Target, a GAF and ANTAR domain-containing protein from Micrococcales: MVDDSTPGPTDFGAELCAAFQQNLPITGVAVSAFPGMVPETPICASDAISARIDEMQFELGEGPRWTAMRTRRPVALPNVKSDGHPQWPVFAKALLTLDVSALFEFPLVLGSMDIGVVELYSTASGPLSPADHAKALQLADAAAWKLLRHLLTAAPLDATAPYRDDGPRLSRREIHQATGMVLAQAGVSATDALLLLRAHAFAQGRPVHEVARDVVGRILDFTPTGGGGGDGSVQ

Starting design, a 75-residue minibinder: DDDDDDVYEIMKREIKRMIEELKEALKDNKFEEAIKLVLQIIFLMQYFFPDDDDNEELVEEVRELIEIVMEIILD

Modelled complex:
Amino acid sequence: MVDDSTPGPTDFGAELCAAFQQNLPITGVAVSAFPGMVPETPICASDAISARIDEMQFELGEGPRWTAMRTRRPVALPNVKSDGHPQWPVFAKALLTLDVSALFEFPLVLGSMDIGVVELYSTASGPLSPADHAKALQLADAAAWKLLRHLLTAAPLDATAPYRDDGPRLSRREIHQATGMVLAQAGVSATDALLLLRAHAFAQGRPVHEVARDVVGRILDFTPTGGGGGDGSVQ
Amino acid sequence: DDDDDDVYEIMKREIKRMIEELKEALKDNKFEEAIKLVLQIIFLMQYFFPDDDDNEELVEEVRELIEIVMEIILD
């Protein structure tokens, strides 16, 4: 049950993901936190495919995670390669390039609070059995509590805590940094700051992580300026 | 001309404002609102990058409020 008394931040994520892999017939898992008022933050991914599934949906702002989050109900794609998913045209196409035959999204919800999402994939087609689906729901409920508790610990007040660099997610960290800078520059909420970043990226035809990098690098600035400056003027 | 100083002061002011809202939510037993405020404060503090002395009082105040929220949640 408990391995050591004080697990580090990466140990928490690895244990959280392992709970799903050890108890369900799946190939990989990723967990992300999104407590509503902040951008999505990766917590764990069991392998490169899980990480890619998570990153694609974050970058695109599209995918079954969004449906699960909005409805607060699981979403299942039991036959990824044979079923059409017109509601996610870009994500569905990208998903076909991965060795994924089934994908399952489980929202992490506590009461009225959205805490995050668990994403499970398999290289075998087919739905989760009713027993495995029920177990996934139980694991998701437990994960939601563990994740909320983790997010609320004082460790986040150290600069290296839960938003610390997790290696392959460097572009998301830059997006979060840019969000904080835009919030301060434009005087808007964190949600609106991220929306401004995504709107600017869309208008410029650029990936959001490149726009974020420009904001962090002080090349792009959302501070209101007089005299005909527009959104995100270059300095 | 350092925009960093202006950003830090605006962020610090915003965090202090959210702390007052958090205290009001706790007084009114609006615990889901309190949790959301705490999480937003933590998110904003990730980009504040406190020096040793300048922000220790703010950090301590937030830690105390987090502990109160945790005790409420775990009951």

The site is largely nonpolar. Binder helix 2 lies against the target's P35–P39 loop, M113, L152 and H176, while helix 3 follows the target from W145 to L157. The binder's N-terminal region reaches target A184 and R218. Every structure and outcome here is predicted rather than measured.

Each variant is compared with the baseline, the best design so far, and substitutions are always in the binder.

## Variant 1: I35→F + I73→M

I35 in helix 2 rests against target M113, and I73 in helix 3 against target W145. The pair scores below the baseline and is dropped. No reliable complex emerges, so neither substitution can be singled out.

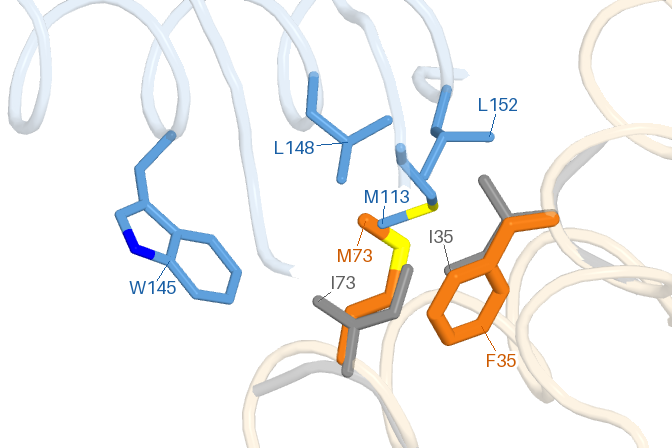
I35→F + I73→M overlaid on the baseline pose, with old side chains gray, new ones orange, and target M113, W145, L148 and L152 blue. Here and below, any dashes link polar atoms that lie close in one sampled model; the text goes by what most predictions agree on, which may be fewer bonds.

## Variant 2: K36→Y + F43→A + L44→A + R63→M

In helix 2, F43 contacts target V38 and P39, K36 grazes target M37 and M113, and L44 skims target L183. R63 in helix 3 meets target A154. The result is a predicted loss, with no dependable binding geometry. The alanines remove nonpolar surface, one possible cause among the four changes.

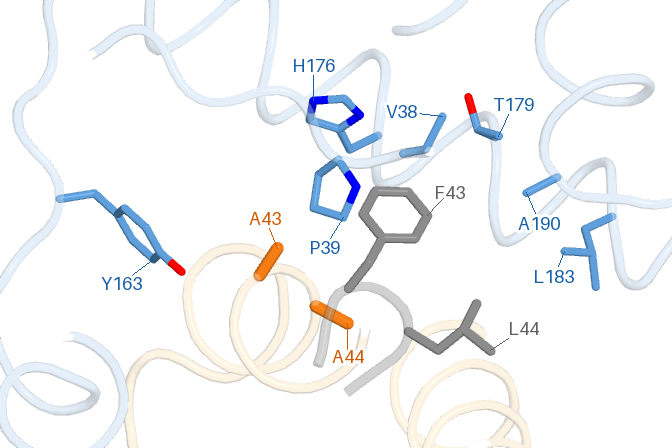
F43→A + L44→A near target V38, P39, H176 and L183.

## Variant 3: F43→I

Only the ring against target V38 and P39 is replaced. This is predicted to be deleterious, and the binder's placement becomes uncertain. Isoleucine is also hydrophobic, so the position probably needs reach or a flat aromatic face as well.

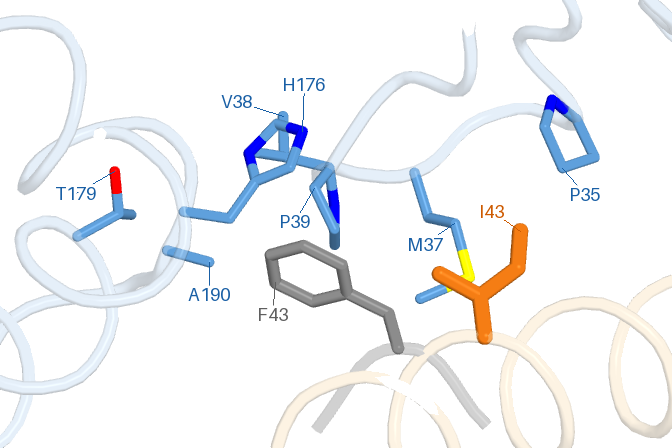
F43→I beside target V38, P39 and H176.

## Variant 4: L39→P + Q40→L + Y47→F + R63→Q

Along helix 2, L39 touches target P35, L151 and L152, Q40 meets target M37, and Y47 meets target H176 and Q177. R63 contacts target A154. The variant scores far below the baseline and cannot be placed reliably. Proline may disrupt helix 2, though its effect is not isolated.

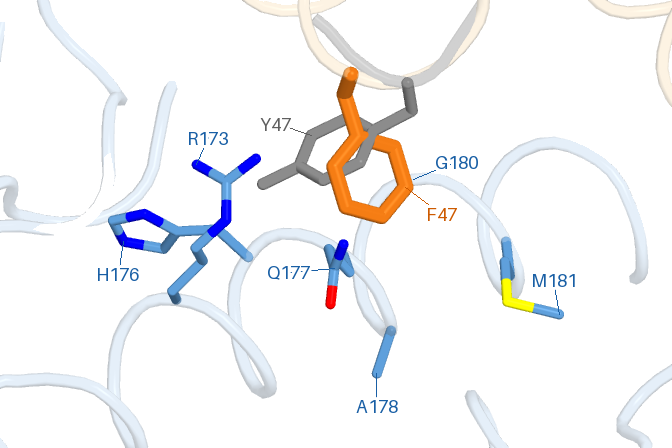
Y47→F overlaid on the baseline pose near target H176 and Q177.

## Variant 5: F43→K

Lysine replaces the ring that lies on target V38 and P39. A large predicted loss follows, without a trustworthy complex. Losing the ring and putting a charge against nonpolar residues could explain why lysine fares worse than isoleucine.

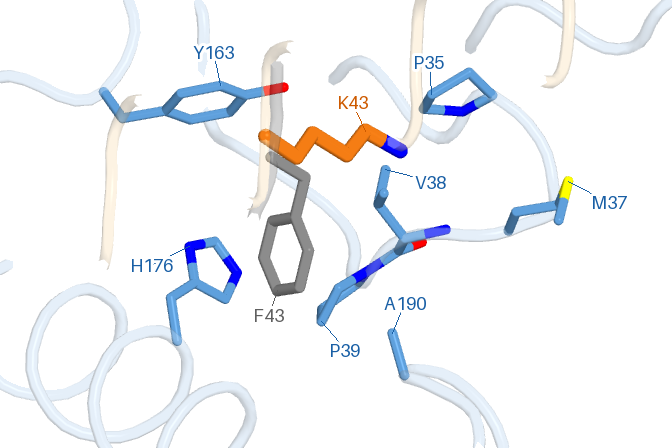
F43→K overlaid on the baseline pose near target V38, P39 and H176.

## Variant 6: E32→T

E32, early in helix 2, hydrogen-bonds to the backbone and side chain of target S112 and leans on target M113. Threonine scores below the baseline. Its contacts are unresolved, but it is probably too short to keep those bonds.

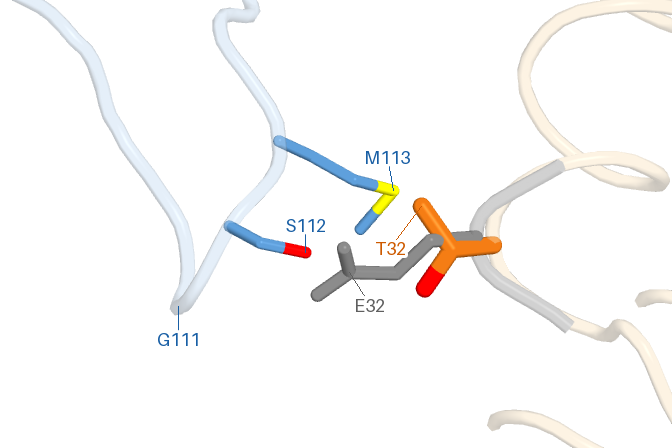
E32→T beside target G111, S112 and M113.

## Variant 7: E32→P + I42→Y + L44→K + V69→K

E32 bonds to target S112, and I42 in helix 2 contacts target L152 and P156. L44 and helix 3's V69 only brush target L183 and L152, respectively. The set is predicted to be strongly deleterious and yields no settled arrangement. Lost hydrogen bonds, crowding and new charges at nonpolar positions could all contribute.

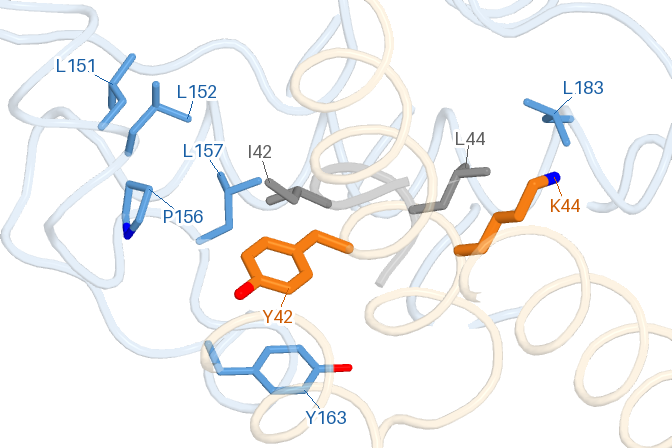
I42→Y + L44→K near target L152, P156 and L183.

## Variant 8: Q46→R

Q46 in helix 2 has only glancing contact with target P156 and A159. The substitution is predicted to be neutral and is not kept. Arginine skims target T41, A154, P156 and Y163, while binder Q40 loses its contact with target M37. The longer side chain apparently finds no firm partner.

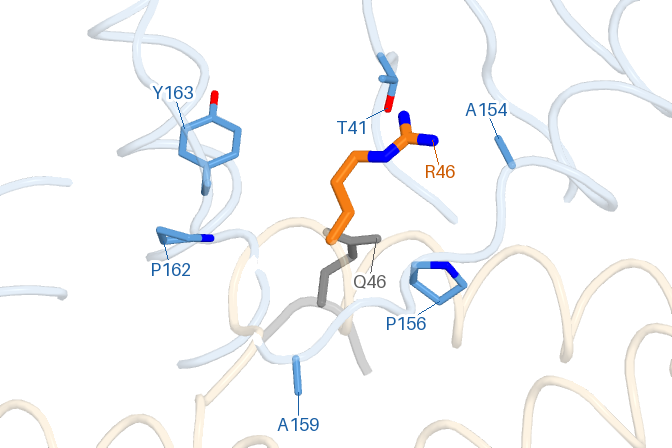
Q46→R among target T41, A154, P156 and Y163.

## Variant 9: I35→W + V38→F

I35 sits against target M113, and binder V38, a helical turn away, against target L152. The predicted loss is large, and no credible complex results. Two bulky rings may overfill the space beside helix 2.

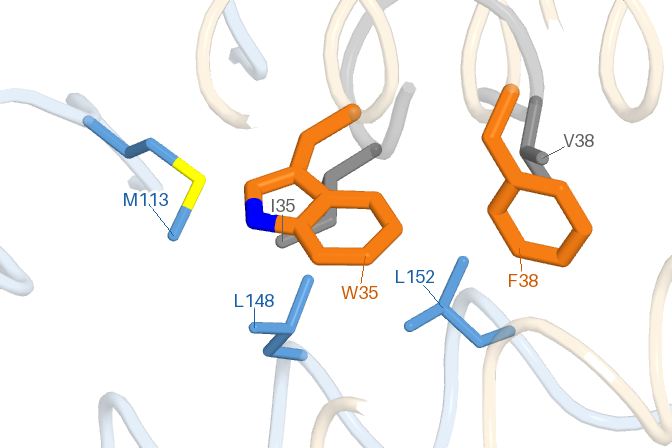
I35→W + V38→F overlaid on the baseline pose near target M113, L148 and L152.

## Variant 10: I35→F

This isolates one substitution from variant 1, at the contact with target M113. It scores far below the baseline, which is still the starting design. The binder cannot be positioned with confidence, but every variant with a ring at 35 has lost ground, suggesting limited room. Why the loss was milder alongside I73→M is unexplained.

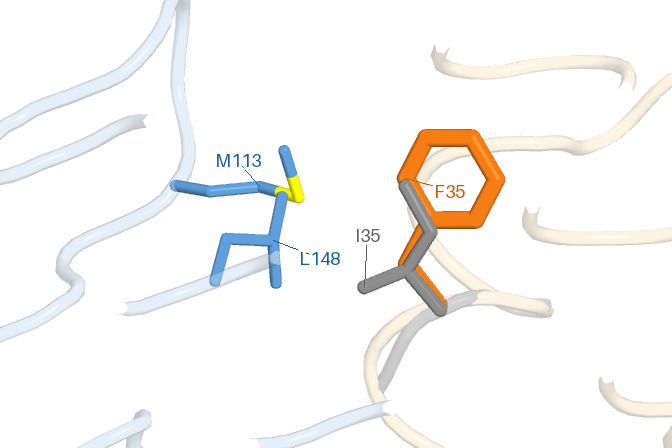
I35→F overlaid on the baseline pose near target M113 and L148.

## Variant 11: F43→W

The phenylalanine against target V38 and P39 becomes tryptophan. This gives a predicted gain and becomes the baseline. W43 keeps both contacts, reaches target T179, G180, L183 and A190, and hydrogen-bonds to target H176. Its larger ring, which carries an NH donor, seems to bridge the target's loop and helix as alanine, isoleucine and lysine cannot.

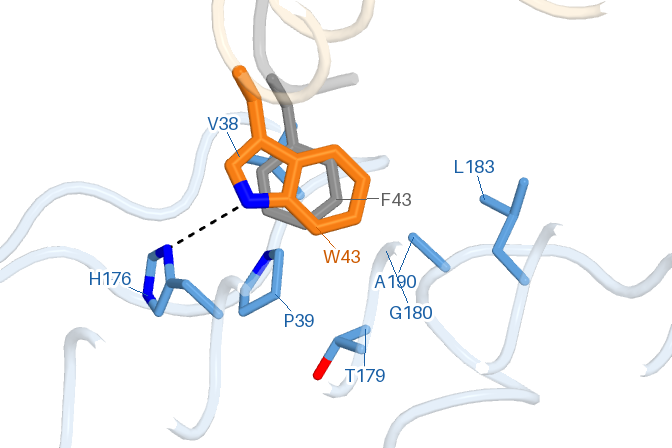
F43→W among target V38, P39, H176, T179, L183 and A190.

## Variant 12: L39→F + F48→Y

L39 nestles among target P35, L151 and L152, while F48, in the loop after helix 2, lies on target G180 and M181. Together the substitutions are predicted to be strongly deleterious and are discarded. With no reliable structure, crowding at 39 and a poorly accommodated hydroxyl at 48 both remain possible.

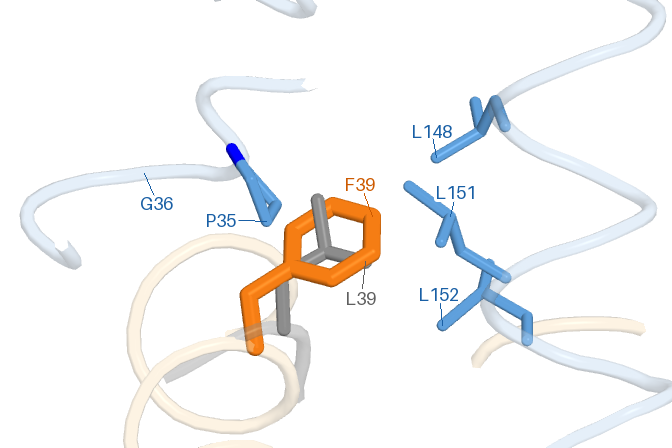
L39→F near target P35, L151 and L152.

## Variant 13: V7→E

V7 in helix 1 scarcely reaches target A184 and Q185. The variant scores about level with the baseline, so valine stays. E7 does contact and hydrogen-bond to target Q185, and forms a salt bridge with target R218. The cost of stripping water from these polar groups may cancel the benefit.

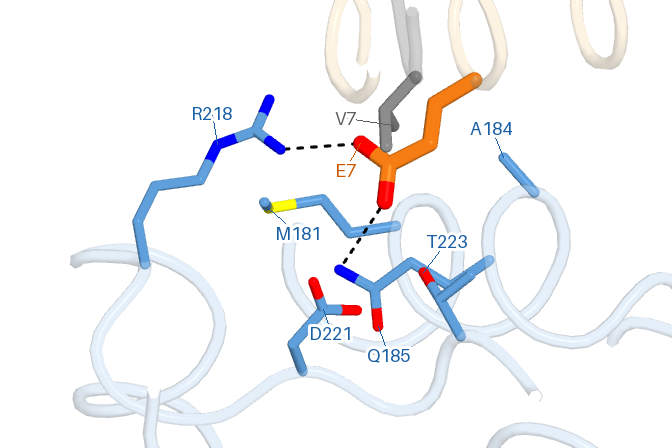
V7→E near target A184, Q185 and R218.

## Variant 14: V7→E + Q40→Y

V7, lightly touching target A184 and Q185, now changes together with Q40, which rests on target M37. The pair scores above the baseline, and both are carried forward. E7 again bonds to target Q185 and R218, though near the like charge of target D221. Y40 spans target M37 and A190. Contacts fade between binder V38 and target L152, and between binder W43 and target G180. Since E7 alone was neutral, tyrosine's broader surface probably supplies the gain, perhaps in cooperation with it.

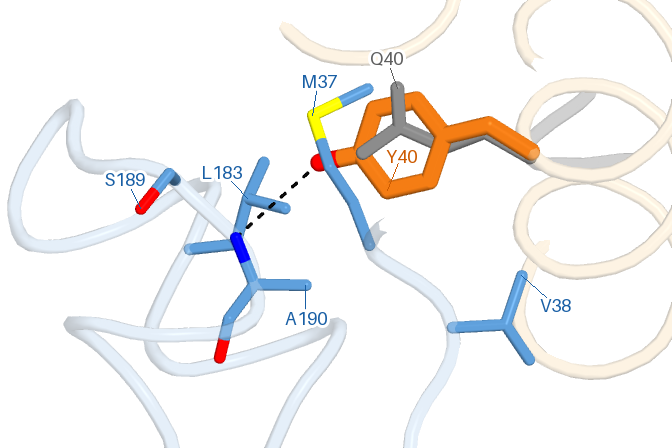
Q40→Y beside target M37, V38 and A190.

## Variant 15: D2→N + F31→I + V38→L + I42→L

Binder D2, in the N-terminal loop, and F31, in helix 2, have no persistent target contact. Binder V38 now only grazes target L152, and I42 skims target L151, T153, P156 and L157. The set is predicted to be beneficial, and all four enter the baseline.

L38 and L42 both settle against target L152, with L42 also engaging target L157; N2 and I31 still lack steady partners. Binder E32 adds packing with target S112, and binder L39 with target L148, while binder V69 and I73 lose target L152 and L148, respectively. A closer fit by the leucines is plausible, but neither is tested alone.

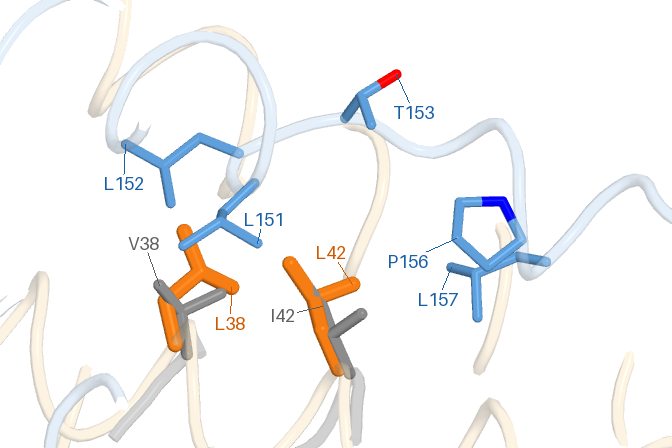
V38→L + I42→L near target L152, P156 and L157.

## Variant 16: E7→D + E32→S + Y40→L + L44→E

E7 bonds to target Q185 and R218, and E32 to target S112. Y40 covers target M37, V38 and A190, while L44 brushes target L183. A large predicted loss leaves the baseline unchanged. The new contacts are uncertain, but three interface side chains become shorter and a charge appears near nonpolar surface, any of which could matter.

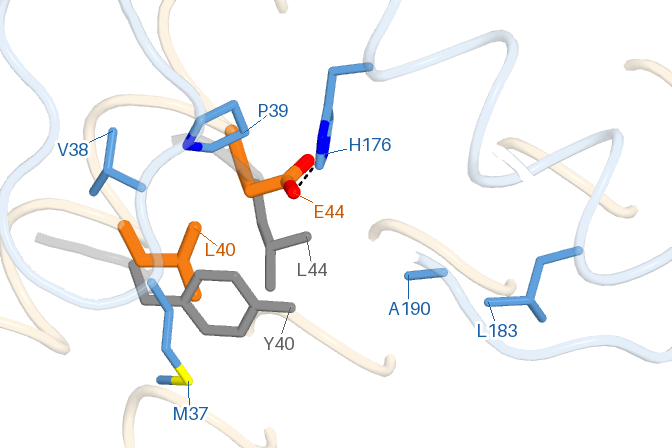
Y40→L + L44→E near target M37, V38, L183 and A190.

## Variant 17: D3→F + K36→M

D3, in the N-terminal loop, sits near the like charge of target D221, and K36 lies against target M113. This pair scores above the baseline and is kept. F3 covers target G180 and M181, and M36 contacts target P35 and M113. Binder N2 gains a backbone hydrogen bond to target R218, and binder W43 now presses against target H176. Binder D4 loses its salt bridge to target R218, and binder L39 its contact with target L148. Reduced repulsion and added nonpolar contact may both help.

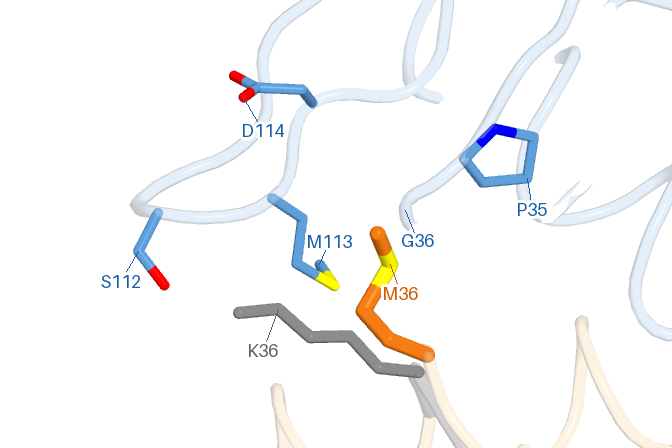
K36→M beside target P35 and M113.

## The resulting design

Variant 17 is the best overall, with a large predicted gain over the start and a confidently modelled interface. It carries D2→N + D3→F + V7→E + F31→I + K36→M + V38→L + Q40→Y + I42→L + F43→W.

Final sequence: DNFDDDEYEIMKREIKRMIEELKEALKDNKIEEAIMLLLYILWLMQYFFPDDDDNEELVEEVRELIEIVMEIILD

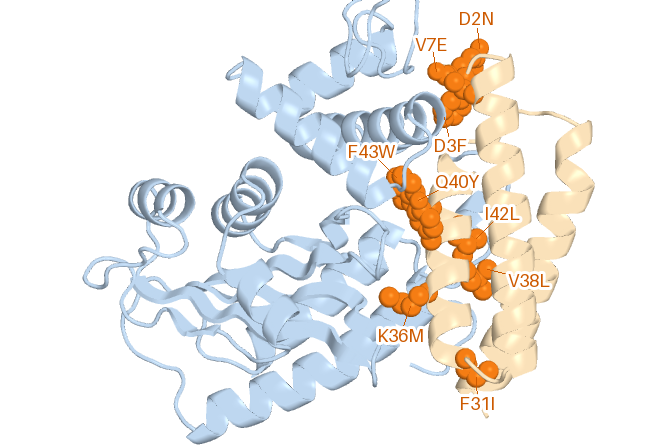
The whole final complex, with the target pale blue, the binder pale orange and side chains that differ from the start as orange spheres.

The predictions favor a mostly nonpolar helix 2 as the center of the interface. The clearest preference is tryptophan at binder position 43, reaching from target V38 and P39 to H176, followed by tyrosine at 40, across target M37 and A190. Aliphatic side chains suit the neighboring surface: binder I35 and M36 against target M113, and leucines at 38, 39 and 42 along target L151, L152 and L157. Binder F3 extends the coverage to target G180 and M181, although it, M36, L38 and L42 are supported only in combinations. Helix 3 keeps its original residues along target W145 to L157.

Among polar contacts, the predictions favor keeping glutamate at 32 for target S112, whereas binder E7's bonds bring no clear gain alone. They disfavor a ring at 35, a smaller or charged residue at 43, and a shorter side chain at 32. Prolines in helix 2 and charges at 44 also look risky, though they appear only alongside other substitutions.